Walking Through a Minibinder Design Against an M24 Metallopeptidase

The target is a metallopeptidase of family M24 from Actinomycetes, and the sequence shown may be only one domain of it. This family includes the methionine aminopeptidases, which trim the first residue from new proteins.

Target sequence: MDPALPEDDPGRWLLSCTALTKSARDSLGHVHDREHGYGSDTTRTVHVGEPTAEEREVHDVVRHAQQAGFEAVRPGVECQEIDRVSRAVITEAGYGDYFIHRAGHGIGLTTHEPPYMVEGETQILHPGMCFSIEPGIYLPGRFGVRIEDIVTVVPDGGRRHNQTSREMRIVH

The site is mostly strand. Target residues S16 to K22 form one stretch, T42, R44, V46 and V48 lie on another, and R169, I170 and V171 on a third. W13, L14, L15, G49, T164 and H172 sit in loops around them. The surface is therefore largely nonpolar, with positive charge at R44 and R169.

The binder is a 66-residue minibinder that meets this site with helix 1 and helix 3.

Starting binder sequence: NEKRDLAELVKYFYGKYSSADSYEDKLRLIEEVASSLRAKKYSDSVVERVVRFMREEADEFYENNR

Folding the sequences together gives this model.
């Protein structure tokens, strides 16, 4: 669930966009229609006009948190570790109270299924497991940022399904 | 409010744009977007800014995948 900013808030133009992508099938070597039908969520940020320094900072913190979660992916790691590393980046930046949801969820034929990347989930990552990494910071009444990629566990780490840049894009 | 319109339109079309696989498909989508927005009577300013943004994204895609 994506917390909405108030419509008349000046910060409302810092938007996270979610798109369904096709990258998963090519990355996994799966070209079967069933694998192609598997949920694929991507969230990026598009900003109308020049962002404030704070908007850039919050976006950058979320981007780094998302990357940290991705870098922690490997066989043998607990699902909760993905949440812990992502959350640590946001908490160390001073925004911990505003990261109000789990870091991710499992993806298969449905877009939201266990295991969840959340504190307490001790299930071990194994090659082939597929899940989202989607940390976010939501400043009530102001703006929010979420960056989401779907990843698959591979023998030597993780693989992203979407190659779209995670940098903020600006509409001039 | 023009900023509000831009935000909503870009959010809506960016998903479709990102799902198009090739540079040529992205360009085709951009033309369809422009036609659709004009048919819905959005101002020329809004249409031009949405199209410009999407075109710049497509050009960057092309350069990164040459």
């Amino acid at each position: 669930m994506d917390p909405a900013l108030p419509e008349d808030d000046p910060g409302r133009w810092l938007l996270s966009c979610t798109a369904l992508t096709k990258s998963a099938r090519d990355s996994l070597g799966h070209v079967h229609d069933r694998e192609h039908g598997y949920g694929s969520d991507t969230t990026r940020t598009v900003h109308v006009g020049e962002p404030t320094a704070e908007e850039r900072e919050v976006h950058d913190v979320v981007r780094h948190a998302q990357q940290a979660g991705f870098e922690a992916v490997r066989p043998g790691v607990e699902c909760q570790e993905i949440d812990r590393v992502s959350r640590a980046v946001i908490t160390e930046a001073g925004y911990g109270d505003y990261f109000i949801h789990r870091a991710g969820h499992g993806i298969g034929l449905t877009t939201h299924e266990p295991p969840y990347m959340v504190e307490g989930e001790t299930q071990i990552l194994h090659p082939g497991m597929c899940f989202s990494i989607e940390p976010g910071i939501y400043l009530p009444g102001r703006f929010g940022v979420r960056i989401e990629d779907i990843v698959t566990v591979v023998p030597d780490g993780g693989r992203r399904h979407n190659q779209t840049s995670r940098e903020m894009r600006i509409v001039h | 409010n023009e900023k509000r319109d831009l935000a909503e339109l870009v959010k809506y079309f960016y998903g479709k744009y990102s799902s198009a696989d090739s540079y040529e498909d992205k360009l085709r989508l951009i033309e369809e977007v422009a036609s659709s927005l004009r048919a819905k009577k959005y101002s020329d300013s809004v249409v031009e800014r949405v199209v410009r943004f999407m075109r710049e994204e497509a050009d960057e895609f092309y350069e990164n995948n040459r």

In the starting model, L6, A7, V10, K11 and Y14 of helix 1 lie against target residues L15, C17, V46, V48 and V171. On helix 3, F53 covers V46, R169, I170 and V171, while E57 and E60 form salt bridges with R169. Structures and binding effects alike are computed here; nothing was measured. Each design below is compared with the baseline, the best design so far.

1. This design carries R4Q, E8G and S19T, all on helix 1. Its predicted effect on target engagement is a reduction relative to the baseline. In the baseline, the R4 side chain hydrogen-bonds to the backbone of target E7, and S19 does the same with target L20; E8 has no steady contact. The new model is too uncertain to read contacts from. One possible reason is that glycine at position 8 loosens the helix, but the three substitutions are not separated. The baseline stays.

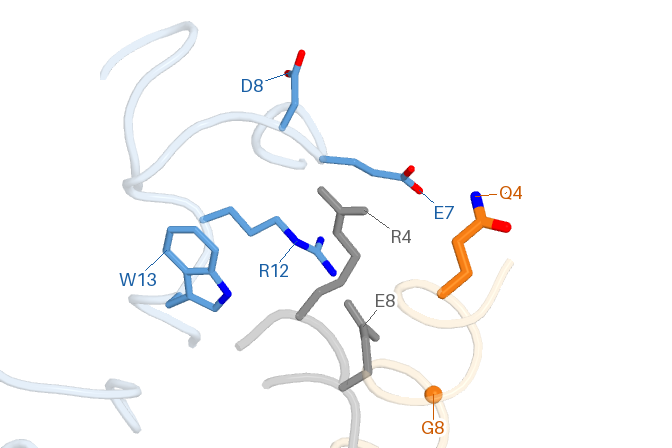
Close-up of R4Q and E8G laid onto the earlier pose, with the old side chains gray, the new ones orange, and target residues E7, D8, R12 and W13 blue. These views use one predicted model apiece and draw its polar contacts as dashes; the description keeps to bonds found in a majority of the models.

2. The next substitutions are K11T and S19K, also on helix 1. If the binder acquires them, the complex is predicted to be less stable. K11 lies against target C17 in the baseline, and S19 hydrogen-bonds to the backbone of L20. No trustworthy placement emerges for T11 or K19. Threonine is shorter than lysine and may reach C17 less well, though S19K could equally be at fault. The baseline is unchanged.

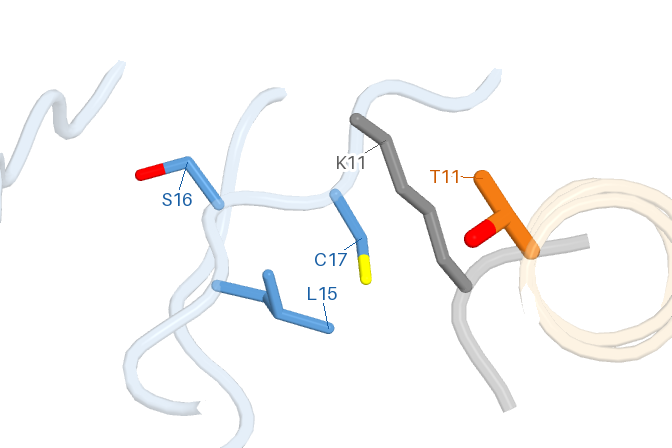
Close-up of K11T laid onto the earlier pose, near target residues L15, S16 and C17.

3. Here Y14H on helix 1 is paired with E60D on helix 3. Binding-wise, this design is predicted to be impaired. Y14 rests on target C17 and V46, and E60 pairs with R169. Aspartate keeps the negative charge but is shorter, and histidine is smaller and more polar than tyrosine, so either contact may suffer. The model is not settled enough to say which. Neither substitution is kept.

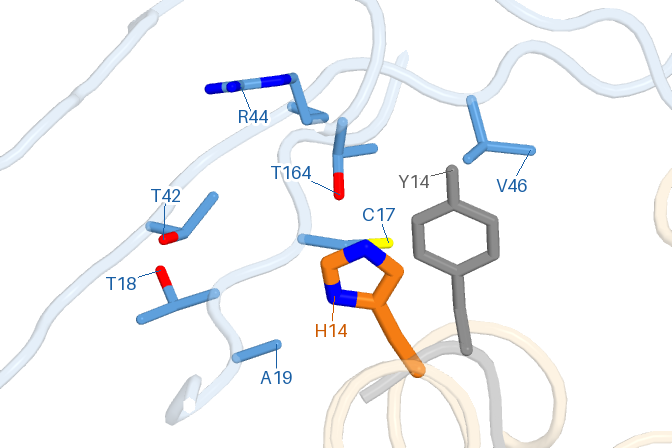
Close-up of Y14H laid onto the earlier pose, near target residues C17, T18, A19, T42, R44, V46 and T164.

4. A single substitution, M54F, sits on helix 3. It is predicted to improve binding. Neither M54 nor F54 holds a steady contact with the target. The pose shifts, with L6 gaining contact with target V171 as V10 gives it up. That near-even exchange does not explain the gain. M54F joins the baseline.

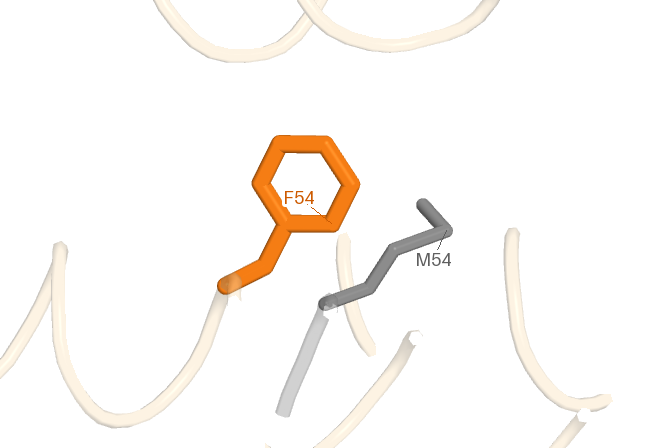
Close-up of M54F, with no target residue close enough to be drawn.

5. K11L and Y14F are both on helix 1. In comparison to the baseline, the binder carrying them shows a large predicted loss of affinity for the target. K11 now only grazes target S16 and C17, while Y14 lies against C17. Phenylalanine keeps the aromatic ring but drops the hydroxyl, which may matter here. The new pose is unreliable and the pair is not separated, so this stays a guess. The baseline holds.

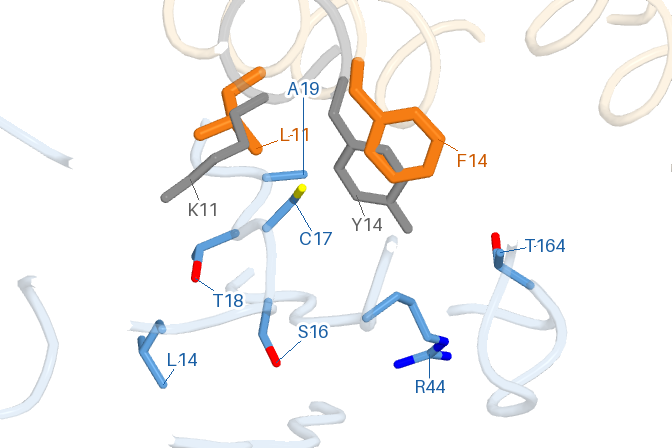
Close-up of K11L and Y14F laid onto the earlier pose, near target residues L14, S16, C17, T18, A19, R44 and T164.

6. This design combines K11L, S18L and S19A along helix 1. We'd expect its binding to be far stronger than the baseline's. L11 settles against target L15, S16 and C17, where K11 made only slight contact. L18 covers target A19, R44 and T164, and the binder's own A19 lightly touches target A19, L20 and T21. The pose shifts: A7 and V10 now meet V48, while K3 loses V48, L6 loses V171 and V10 loses V46. Nonpolar leucines probably suit this surface, but the credit belongs to the trio. K11L also appeared in the previous design, so its effect may depend on its company. All three substitutions enter the baseline.

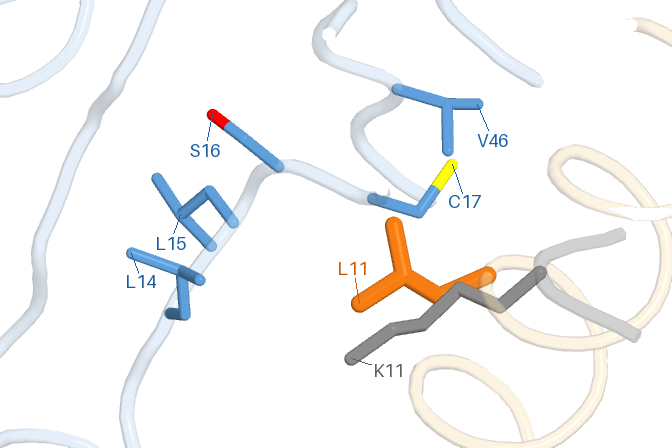
Close-up of K11L, near target residues L14, L15, S16, C17 and V46.

7. L11Q changes just one residue of helix 1. Its predicted effect on target engagement is a large reduction relative to the baseline. L11 lies against target L15, S16 and C17; Q11 has no dependable modelled position. Glutamine is close to leucine in size but polar, so the likely cost is lost nonpolar contact. The baseline keeps L11.

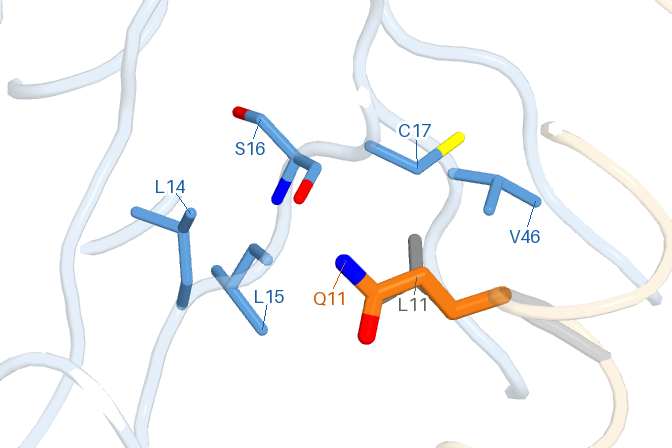
Close-up of L11Q laid onto the earlier pose, near target residues L14, L15, S16, C17 and V46.

8. A7L enlarges one small side chain on helix 1. With it, the complex is predicted to be far less stable. A7 sits against target V48, and the model with L7 is not well determined. Both residues are nonpolar, so size is the likelier problem: leucine may be too bulky for this spot. A7 remains in the baseline.

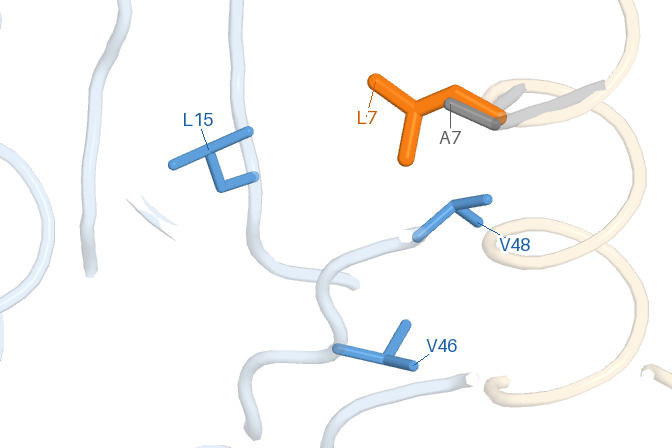
Close-up of A7L laid onto the earlier pose, near target residues L15, V46 and V48.

9. V50K and F53Q both fall on helix 3. Binding-wise, this design is predicted to be severely impaired. F53 spreads over target V46, R169, I170 and V171, whereas V50 only brushes V171. The replacements cannot be placed with confidence. Swapping an aromatic ring for a polar chain plausibly costs most, yet V50K also adds a positive charge, and the two are not tested apart. Neither is adopted.

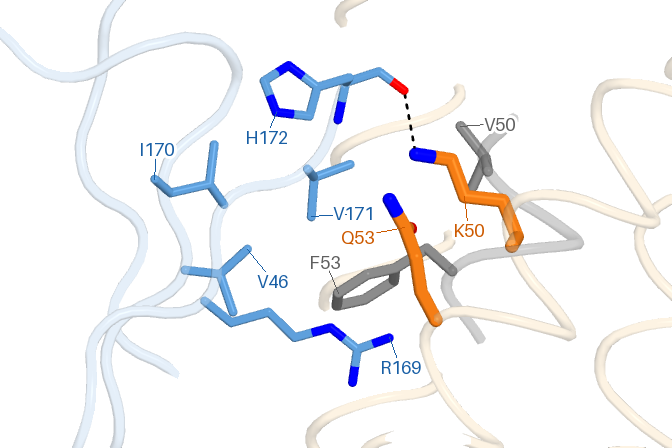
Close-up of F53Q and V50K, near target residues V46, R169, I170, V171 and H172.

10. E57T is a lone substitution on helix 3. It is predicted to weaken binding greatly. E57 lies against target R169 and forms a salt bridge with it; T57 has no steady contact, and the pose shifts. Threonine carries no charge, so losing the attraction to R169 is a natural explanation. E57 stays.

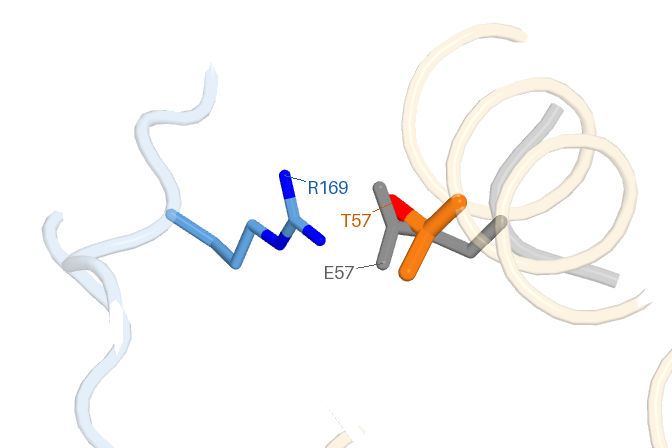
Close-up of E57T, near target residue R169.

11. A19T on helix 1, D21A in the following loop and E57W on helix 3 come together. In comparison to the baseline, this binder shows a large predicted loss of affinity for the target. The baseline has A19 lightly touching target A19, L20 and T21, D21 in a salt bridge with R34, and E57 paired with R169. The new contacts cannot be read reliably. Two negative charges disappear, which may weaken the pull on those arginines, but no single substitution can be blamed. The baseline is retained.

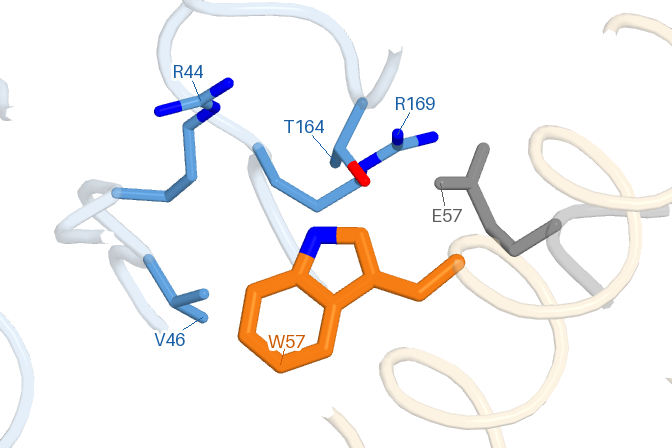
Close-up of E57W, near target residues R44, V46, T164 and R169.

12. E60W replaces one acidic residue of helix 3. We'd expect binding to be far weaker than the baseline's. E60 forms a salt bridge with target R169, while W60 merely grazes Q163. Tryptophan is large but uncharged, and its bulk apparently does not make up for the missing charge. E60 is kept.

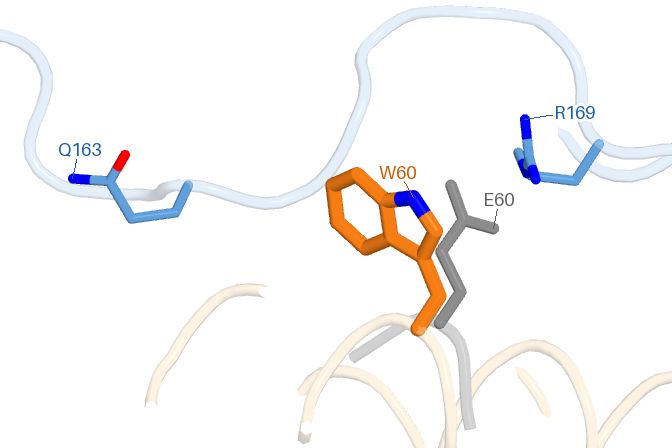
Close-up of E60W, near target residues Q163 and R169.

13. L11I is a subtle swap on helix 1. Its predicted effect on target engagement is a large reduction relative to the baseline. L11 touches target L15, S16 and C17, but I11 has no steady contact. The pose shifts, and R49 loses its hydrogen bond to the backbone of H172. The two side chains have the same atoms and differ only in branching, so shape, not polarity, is the likely issue. L11 stays.

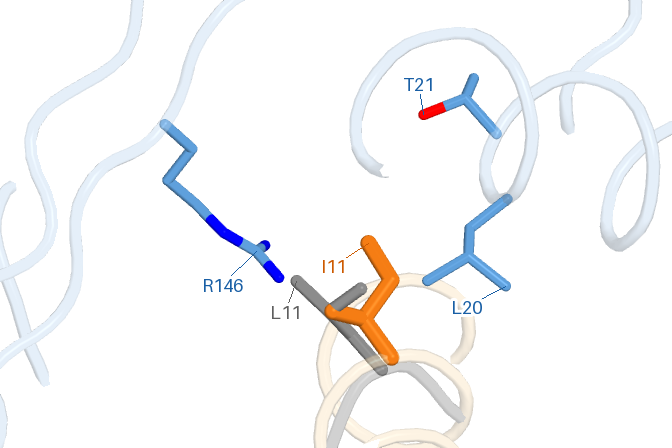
Close-up of L11I, with the old binder laid onto the new pose, near target residues L20, T21 and R146.

14. R4S, L6A and V10M alter three positions on helix 1. With them, the complex is predicted to be far less stable. R4 lies against target W13, and L6 and V10 both meet V48. None of the replacements has a pose worth interpreting. Alanine is smaller than leucine and may leave V48 less covered, though the other two changes could contribute. The baseline does not move.

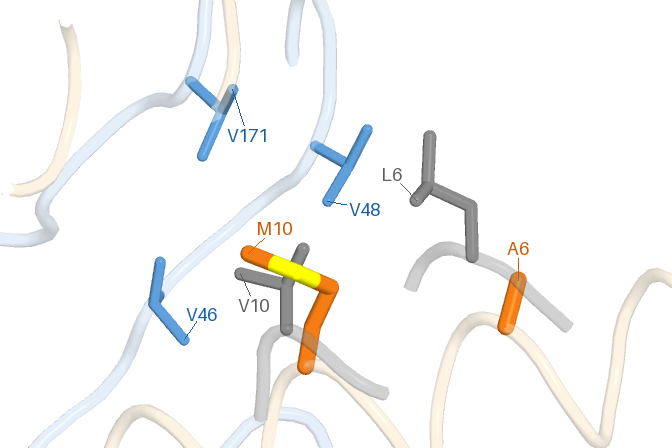
Close-up of V10M and L6A laid onto the earlier pose, near target residues V46, V48 and V171.

15. Y14F on helix 1 is joined by E60F on helix 3. Binding-wise, this design is predicted to be severely impaired. Y14 rests on target C17 and V46, and E60 pairs with R169. The modelled complex is again uncertain. E60F removes a charge facing R169, which probably hurts, as E60W did alone; Y14F may add to the loss, but its share is unknown. Both original residues stay.

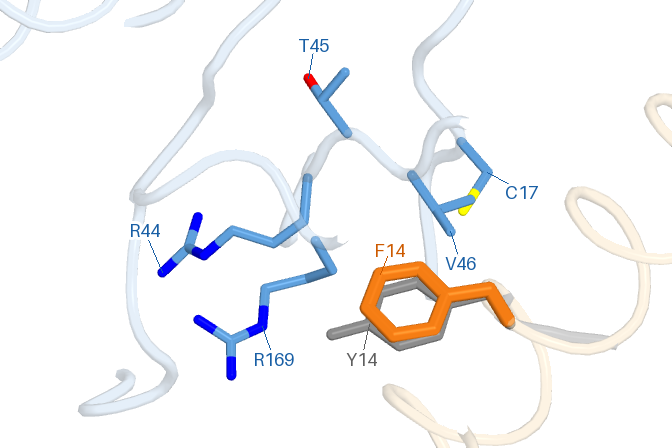
Close-up of Y14F laid onto the earlier pose, near target residues C17, R44, T45, V46 and R169.

16. G15S on helix 1 comes with V46T on helix 3, where V46 is the binder's residue, not the target's. Together they are predicted to improve binding. G15 only skims target C17 and A19, whereas S15 makes fuller contact with C17. Position 46 of the binder has no steady contact before or after. The added side chain at position 15 is the visible gain, but V46T is not ruled out as a contributor. Both join the baseline.

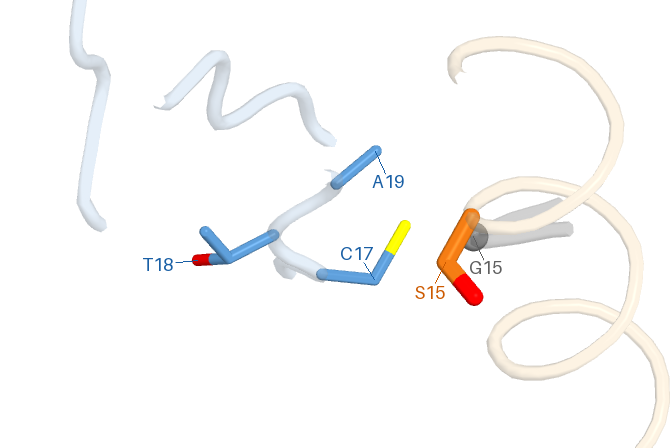
Close-up of G15S, near target residues C17, T18 and A19.

This last design is the overall best, predicted to bind far better than the starting one. It carries M54F, K11L, S18L, S19A, G15S and V46T.

Final binder sequence: NEKRDLAELVLYFYSKYLAADSYEDKLRLIEEVASSLRAKKYSDSTVERVVRFFREEADEFYENNR

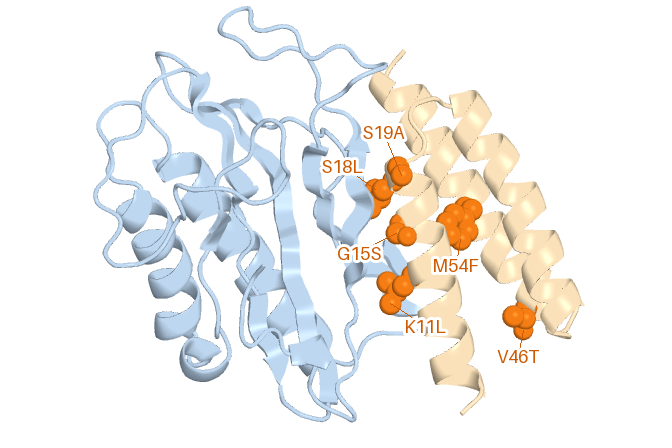
The whole final complex, with the target pale blue, the binder pale orange, and side chains that differ from the start shown as orange spheres.

What does this target want from a binder? The predictions favor a nonpolar helix 1 against target L15 to C17, V46 and V48. Position 11 is the clearest case: leucine is favored, and glutamine and isoleucine each fail alone. Position 7 should stay small, since leucine there fails alone. Leucine at 18 and alanine at 19 arrived with L11, so their separate value is unknown, as is that of serine at 15. L6 and V10 look worth keeping against V48, though they were changed only together and alongside R4.

On helix 3, the predictions favor glutamate at both 57 and 60, facing target R169. Uncharged replacements fail alone at each, and the shorter aspartate at 60 was tried only alongside Y14H. F53 probably should remain a large aromatic, and Y14 a tyrosine, but neither was tested by itself. Phenylalanine at 54 helps for reasons the contacts do not show. Above all, avoid polar groups at position 11, bulk at position 7 and the loss of negative charge opposite R169.